The target is a heavy-metal-associated domain-containing protein from a Nitrososphaerota archaeon.

Target sequence: MSGDARRLGLRIIGMSCASCAKIIRKELGKNGGIRDVKVNPILNAVYVDYQPEKISEEEIEEAVKKSGYEAVRLKGMKGRTVMPKGKGQSDSR

Starting minibinder sequence: SDAEAREEFRVLMRSMRDMADMPREEPTEALIREGELFARRGKRRLRQILRMARSRRLRRRFRREFRRAMRRFERLLRRLRN

Here is the predicted structure of the unmutated complex.
């Protein structure tokens, strides 16, 4: 169950500063089901790893909109994210 | 100012590292497209950062570090295309 993470990529309209990135990361971090948030201000992009059982793509987009930004999904970036490397599961290995 | 340039350079280099470290299992075309865009915008951003810096020594260091990292990044993109 906890191994089912997905990735959503968003282009953020108007993001141009590091403080904007902190606001978005903080707002998304308030939601259950967010595993990781990476923000790239050079590309105005946000990459969110999340648990679809706990939060939907629509809820993620709404959280970004509540921060005051428009978001557009990046084509071809969404899809399942599995734990591809040996990192993440600390018991058993 | 040198302080502003230093902070913006740190953000630029961190953004490049994050892109290089992204998992590559899916989808490769979109990742290549984003990486190529980053290379173009990153080079433009470096020029802006160099204009913020007053110290010639600091500008020289930024240029050298960025050039080295960008060569590695672009080699990664070429490998993904093959």

All structures and binding outcomes described here came from computation, and none was measured.

## Variant 1: positions 31 and 34

Mutating leucine 31 to glutamine and glutamate 34 to serine, both in the binder's second helix, had a negative predicted effect. Glu34 had formed a salt bridge with target Arg11 and a hydrogen bond to target Tyr47, whereas the short, neutral serine only grazed target Leu43. Gln31 gave up the leucine's light contact with target Met77, and the binder shifted. The lost polar bonds were a likely cause, and the starting design remained the template.

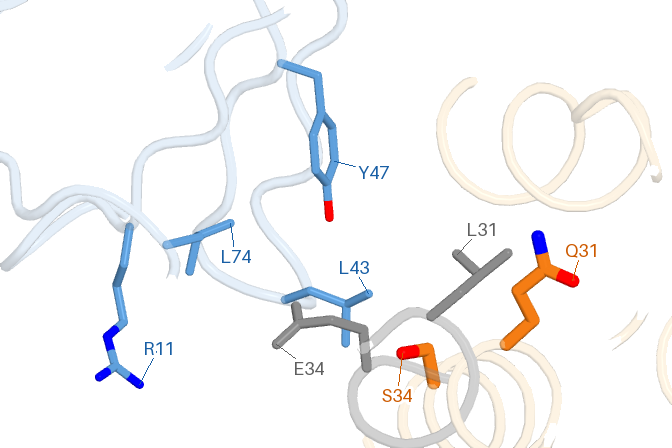
Glutamate 34 to serine and leucine 31 to glutamine near target Arg11, Leu43, Tyr47 and Leu74, with old side chains gray, new ones orange and target residues blue. The close-ups each come from a single predicted structure, whose polar contacts are dashed; the text goes by what most predictions agree on, which may be fewer bonds.

## Variant 2: positions 28 and 55

With threonine 28 to glutamate and serine 55 to aspartate, both in loops, the modelled interface improved. Thr28 had made no lasting contact, but the longer glutamate brushed target Met77 and Gly79, in a stretch rich in basic residues that may suit an acid. Position 55 stayed off the target, while binder Arg45 settled against target Ile42. Both mutations entered the template, their separate effects unknown.

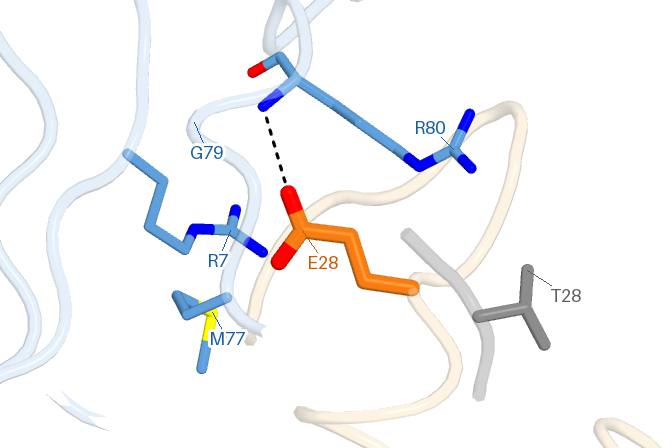
Threonine 28 to glutamate near target Arg7, Met77, Gly79 and Arg80, with the old binder overlaid on the new pose.

## Variant 3: positions 25 and 34

Glutamate 25 to methionine, in the first helix, together with glutamate 34 to proline was predicted to bind worse. Met25 traded a faint contact with target Lys85 for packing against target Arg7. Pro34 lost the glutamate's contacts with target Arg11, Tyr47 and Leu74, and binder Ala30 left target Gly76 and Met77. Proline could not replace the polar bonds and may also have distorted the helix. Neither mutation was kept.

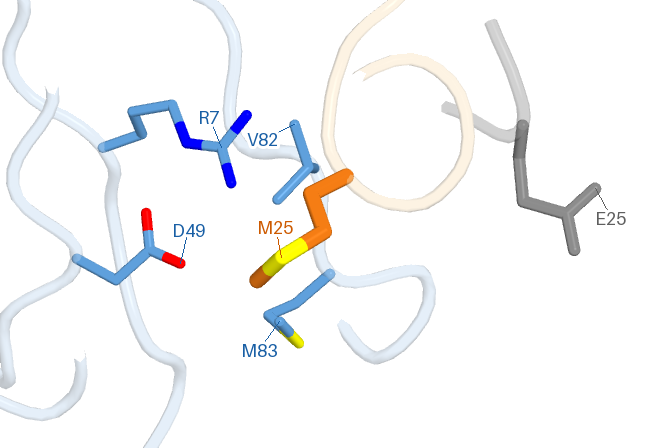
Glutamate 25 to methionine near target Arg7, Asp49, Val82 and Met83, with the old binder overlaid on the new pose.

## Variant 4: positions 18, 22 and 25

Three first-helix mutations, aspartate 18 to threonine, methionine 22 to alanine and glutamate 25 to aspartate, had a strongly negative predicted effect. The binder could no longer be placed reliably. In the template, Met22 had rested against target Tyr47, while Asp18 and Glu25 had skimmed target Lys38 and Lys85, respectively. Losing methionine's nonpolar reach may have mattered. The template stood.

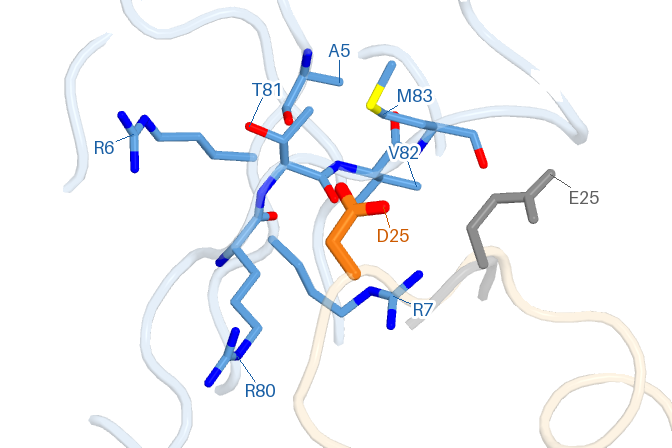
Glutamate 25 to aspartate near target Arg7, Arg80 and Met83, with the variant overlaid on the template's pose.

## Variant 5: positions 33 and 41

The variant with arginine 33 to methionine and arginine 41 to lysine, in the second helix, was predicted to bind better. Met33 dropped the arginine's marginal contact with target Lys75, possibly easing repulsion. Lys41 lay against target Leu43, where arginine had only skimmed Ile42 and Leu43. These small changes did not clearly explain the gain, but both were carried forward.

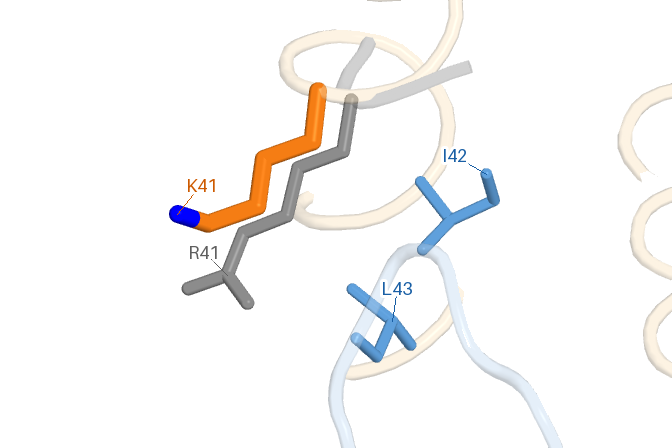
Arginine 41 to lysine beside target Ile42 and Leu43.

## Variant 6: positions 25 and 26

After glutamate 25 to aspartate and, in the adjoining loop, glutamate 26 to tyrosine, the modelled interface deteriorated sharply. Neither glutamate had held a stable contact. Asp25 grazed target Met83 and Tyr26 leaned on target Arg7, but the binder moved, and its Glu28 lost the hold it had in this template on target Met77 and Lys78, including a backbone hydrogen bond. That loss may have outweighed the new contacts, and the pair was discarded.

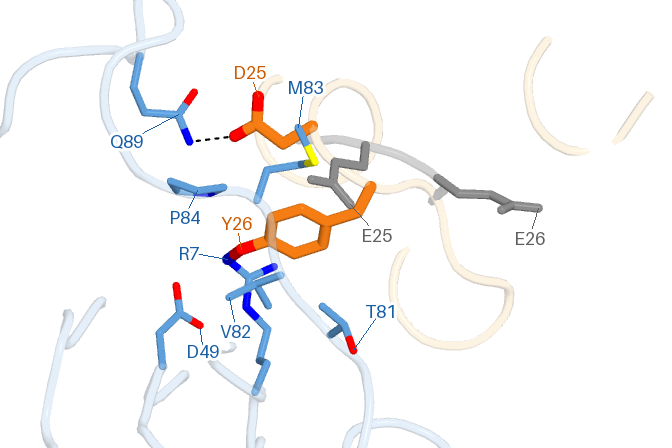
Glutamate 26 to tyrosine and glutamate 25 to aspartate near target Arg7, Asp49 and Met83.

## Variant 7: positions 25 and 42

Glutamate 25 to phenylalanine with glycine 42 to arginine was predicted to bind much worse, and no dependable complex emerged. Glu25 had had no regular partner, while Gly42, in the second helix, had sat just within reach of target Ile42. A long, charged side chain there may have crowded the nonpolar contact, though the phenylalanine could also have contributed. The template was unchanged.

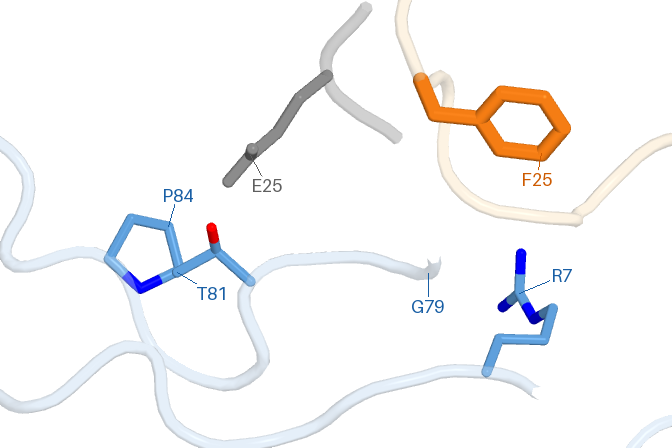
Glutamate 25 to phenylalanine near target Arg7, Gly79, Thr81 and Pro84, with the variant overlaid on the template's pose.

## Variant 8: positions 31 and 38

For leucine 31 to threonine and phenylalanine 38 to tryptophan, the predicted effect was strongly negative. Phe38 had nestled against target Asn40, Ile42 and Leu43. Tryptophan kept the nonpolar contacts and hydrogen-bonded to Asn40, but Thr31 only brushed target Arg7 and Met77, where leucine had packed against Met77. Binder Glu28 also lost its packing with target Met77 and Lys78, and binder Glu34 with target Leu74. The smaller residue or the bulkier ring may have loosened that side of the interface, and neither was retained.

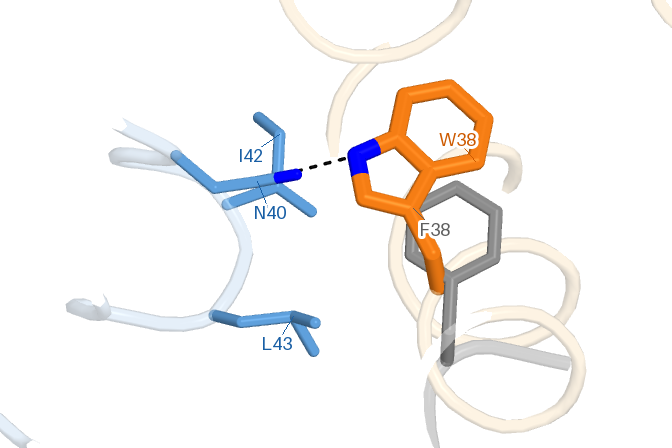
Phenylalanine 38 to tryptophan beside target Asn40, Ile42 and Leu43.

## Variant 9: positions 15 and 38

Serine 15 to asparagine and phenylalanine 38 to threonine made predicted binding far worse, leaving the binder's placement uncertain. Ser15, in the first helix, had lightly touched target Asn40, Pro41 and Ile42, the same loop that Phe38 covered. Threonine probably offered too little nonpolar surface, and asparagine may have been too large for its spot. Both were dropped.

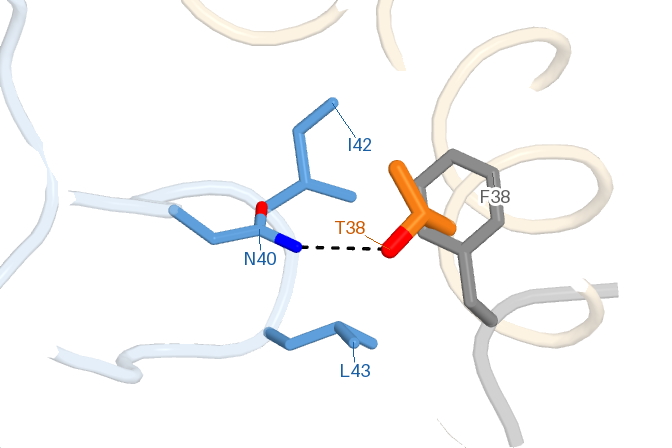
Phenylalanine 38 to threonine beside target Asn40, Ile42 and Leu43.

## Variant 10: positions 11 and 30

The modelled interface deteriorated with valine 11 to leucine in the first helix and alanine 30 to methionine in the second. Position 11 moved from target Pro41 to target Ala18. Met30 kept alanine's contacts with target Gly76 and Met77 and added Tyr47, Leu74 and Lys75. However, the binder was displaced, and its Glu28 again lost target Met77 and Lys78. The larger side chains seemed to gain contacts at the expense of the existing fit, so the template stayed.

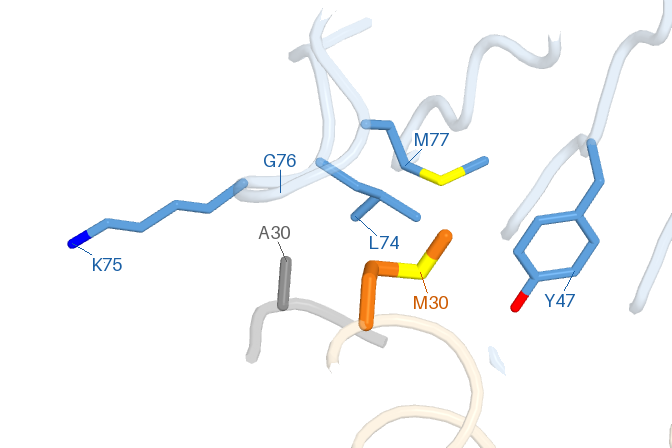
Alanine 30 to methionine among target Tyr47, Leu74, Lys75, Gly76 and Met77.

## Variant 11: positions 18 and 22

Aspartate 18 to serine plus methionine 22 to lysine had a large negative predicted effect, with no trustworthy binding arrangement. Asp18 had lain against target Lys38, and Met22 against target Arg7 and Tyr47. Removing an acid and adding a base plausibly clashed with this positively charged surface. The mutations were not adopted.

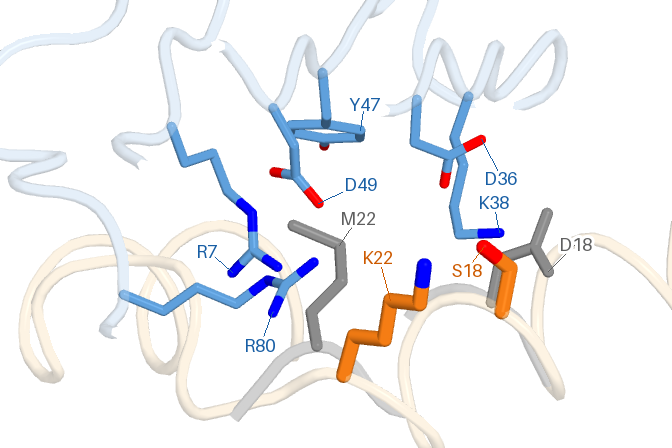
Methionine 22 to lysine and aspartate 18 to serine near target Arg7, Lys38 and Tyr47, with the variant overlaid on the template's pose.

## Variant 12: positions 37 and 38

Changing leucine 37 to tyrosine and phenylalanine 38 to tyrosine gave much worse predicted binding and no reliable complex. Both original side chains had pressed against target Leu43, with Phe38 also covering Asn40 and Ile42. The added bulk and hydroxyl groups may have fitted this largely nonpolar patch poorly. The template was retained.

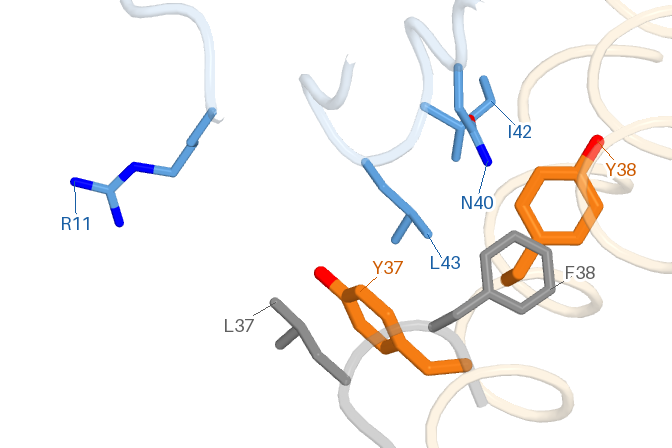
Phenylalanine 38 to tyrosine and leucine 37 to tyrosine near target Arg11, Asn40, Ile42 and Leu43.

## Variant 13: positions 23, 33 and 41

Proline 23 to leucine, methionine 33 to arginine and lysine 41 to arginine together had a positive predicted effect. Positions 23 and 33 had no lasting target contact before or after, and Arg41 only skimmed target Ile42 and Leu43, where lysine had packed against Leu43. Elsewhere, binder Glu25 gained a salt bridge to target Arg7, despite nearing the like-charged target Asp49, and binder Leu31 reached target Tyr47.

With both arginines restored, this design differed from variant 2 only by Leu23, which pointed to that residue as the source of the gain. Removing proline may have let the end of the first helix settle differently. This became the template.

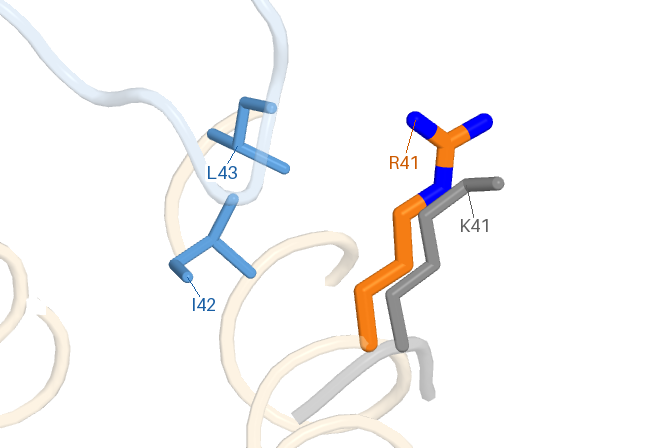
Lysine 41 to arginine beside target Ile42 and Leu43.

## Variant 14: positions 22 and 41

The modelled interface deteriorated markedly with methionine 22 to alanine and arginine 41 to histidine. Met22 had spanned target Arg7, Lys38 and Tyr47, but alanine reached only Lys38, and the salt bridge from binder Glu25 to target Arg7 disappeared. His41 lay more closely against target Leu43 than arginine had. As in variant 4, shortening Met22 was a likely cause but was not tested alone. Neither mutation was kept.

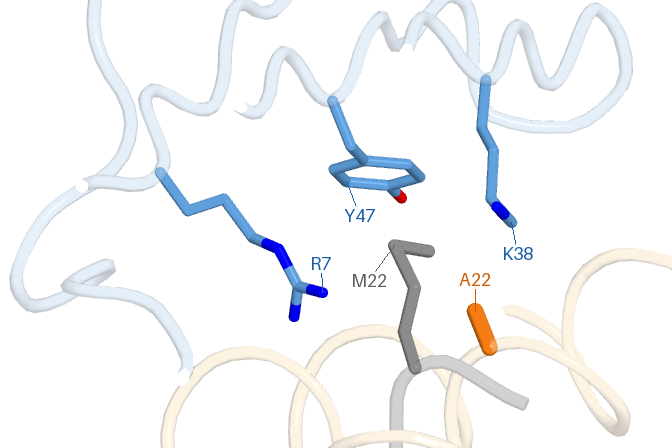
Methionine 22 to alanine beside target Arg7, Lys38 and Tyr47.

## Variant 15: positions 25 and 26

Glutamate 25 to aspartate and glutamate 26 to tyrosine, repeated on the newer template, left predicted binding about the same. Asp25 lost the salt bridge to target Arg7, but also the unfavorable approach to target Asp49. Tyr26 exchanged a hydrogen bond to the backbone of target Arg80 for packing against Gly79. Binder Glu28 kept its contacts this time, which may explain the contrast with variant 6. The template did not change.

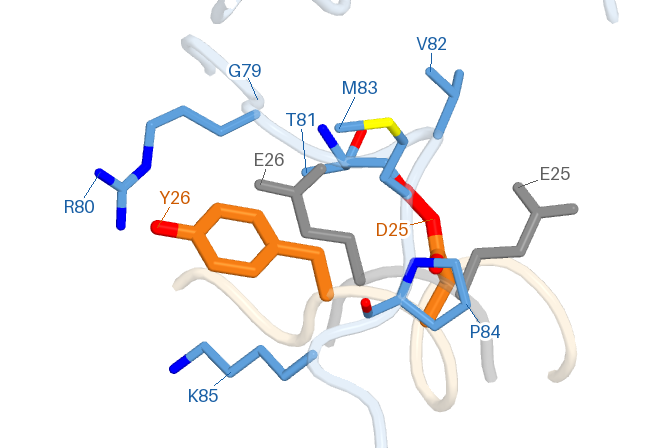
Glutamate 26 to tyrosine and glutamate 25 to aspartate along target residues Gly79 to Lys85.

## Variant 16: positions 34 and 45

Glutamate 34 to leucine with arginine 45 to asparagine, both in the second helix, was predicted to bind far worse, and the binder found no convincing position. Leucine could offer nonpolar surface to target Leu43 and Leu74, but could not reproduce glutamate's bonds to target Arg11 and Tyr47. Asparagine also lacked the long chain that Arg45 had laid against target Ile42. Both mutations were set aside.

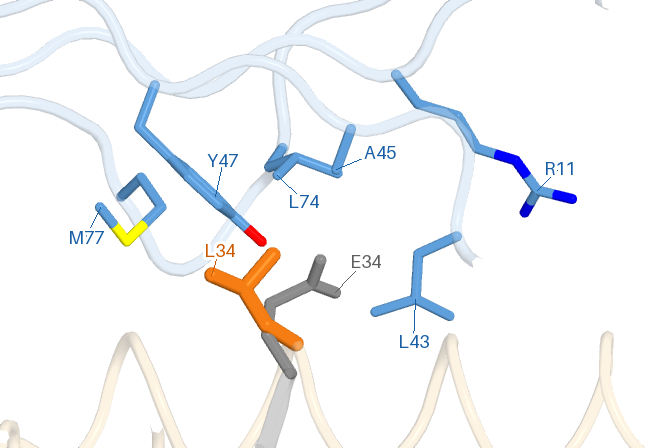
Glutamate 34 to leucine near target Arg11, Leu43, Tyr47 and Leu74.

## Variant 17: positions 25, 34 and 37

The predicted effect of glutamate 25 to arginine, glutamate 34 to tyrosine and leucine 37 to valine was negative. Arg25 turned the salt bridge with target Arg7 into a meeting of like charges. Tyr34 lay against target Leu74 and Met77 and hydrogen-bonded to the Lys75 backbone, but lost the bonds to Arg11 and Tyr47. Val37 still met target Leu43. Binder Glu28 swapped its hydrogen bonds to the target backbone for a salt bridge with target Arg80. The gains apparently fell short of the losses, and the template stood.

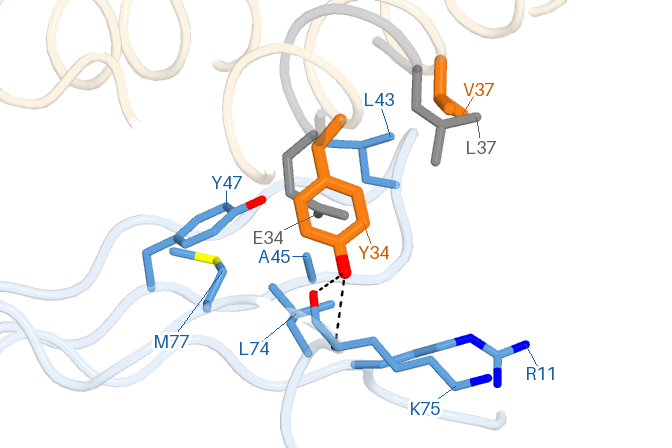
Glutamate 34 to tyrosine and leucine 37 to valine near target Arg11, Leu43, Tyr47, Lys75 and Met77.

## The final design

Variant 13 was the best overall, with a confidently modelled interface and far better predicted binding than the starting design. Its net mutations were proline 23 to leucine, threonine 28 to glutamate and serine 55 to aspartate.

Final sequence: SDAEAREEFRVLMRSMRDMADMLREEPEEALIREGELFARRGKRRLRQILRMARDRRLRRRFRREFRRAMRRFERLLRRLRN

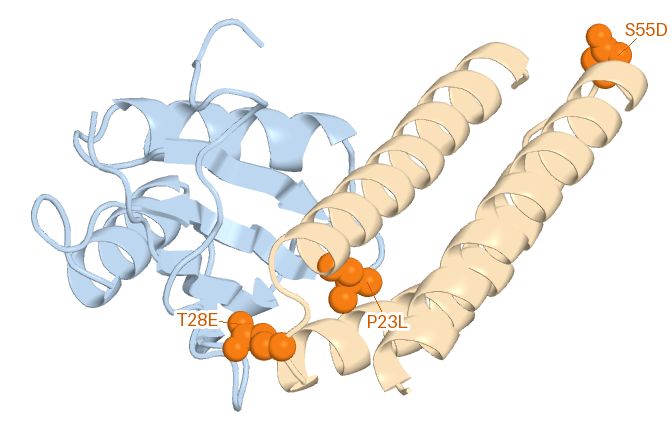
The final complex, with the target pale blue, the binder pale orange and side chains that differ from the start as orange spheres.

Although the mutations were always tested in groups, the predictions favored acids facing the target's basic surface. Binder Glu34 bonded to target Arg11 and Tyr47, and every variant replacing it fared worse. Binder Glu28 met target Met77 and the backbone of Lys78 and Gly79, while Asp18 lay against target Lys38. Binder Glu25 paired with target Arg7, though its salt bridge appeared dispensable in variant 15.

The predictions also favored closely fitted nonpolar side chains: binder Phe38, Leu37 and Leu12 around target Ile42 and Leu43, supported by the long chain of Arg45; Met22 across target Arg7, Lys38 and Tyr47; and Leu31 against target Tyr47 and Met77. Small residues appeared to suit binder positions 30 and 42, and leucine was preferred to proline at 23. The changes to avoid, by these predictions, were positive charge facing target Arg7, shortening Met22, replacing Glu34 or Phe38, and adding contacts that pulled Glu28 off the target's loop.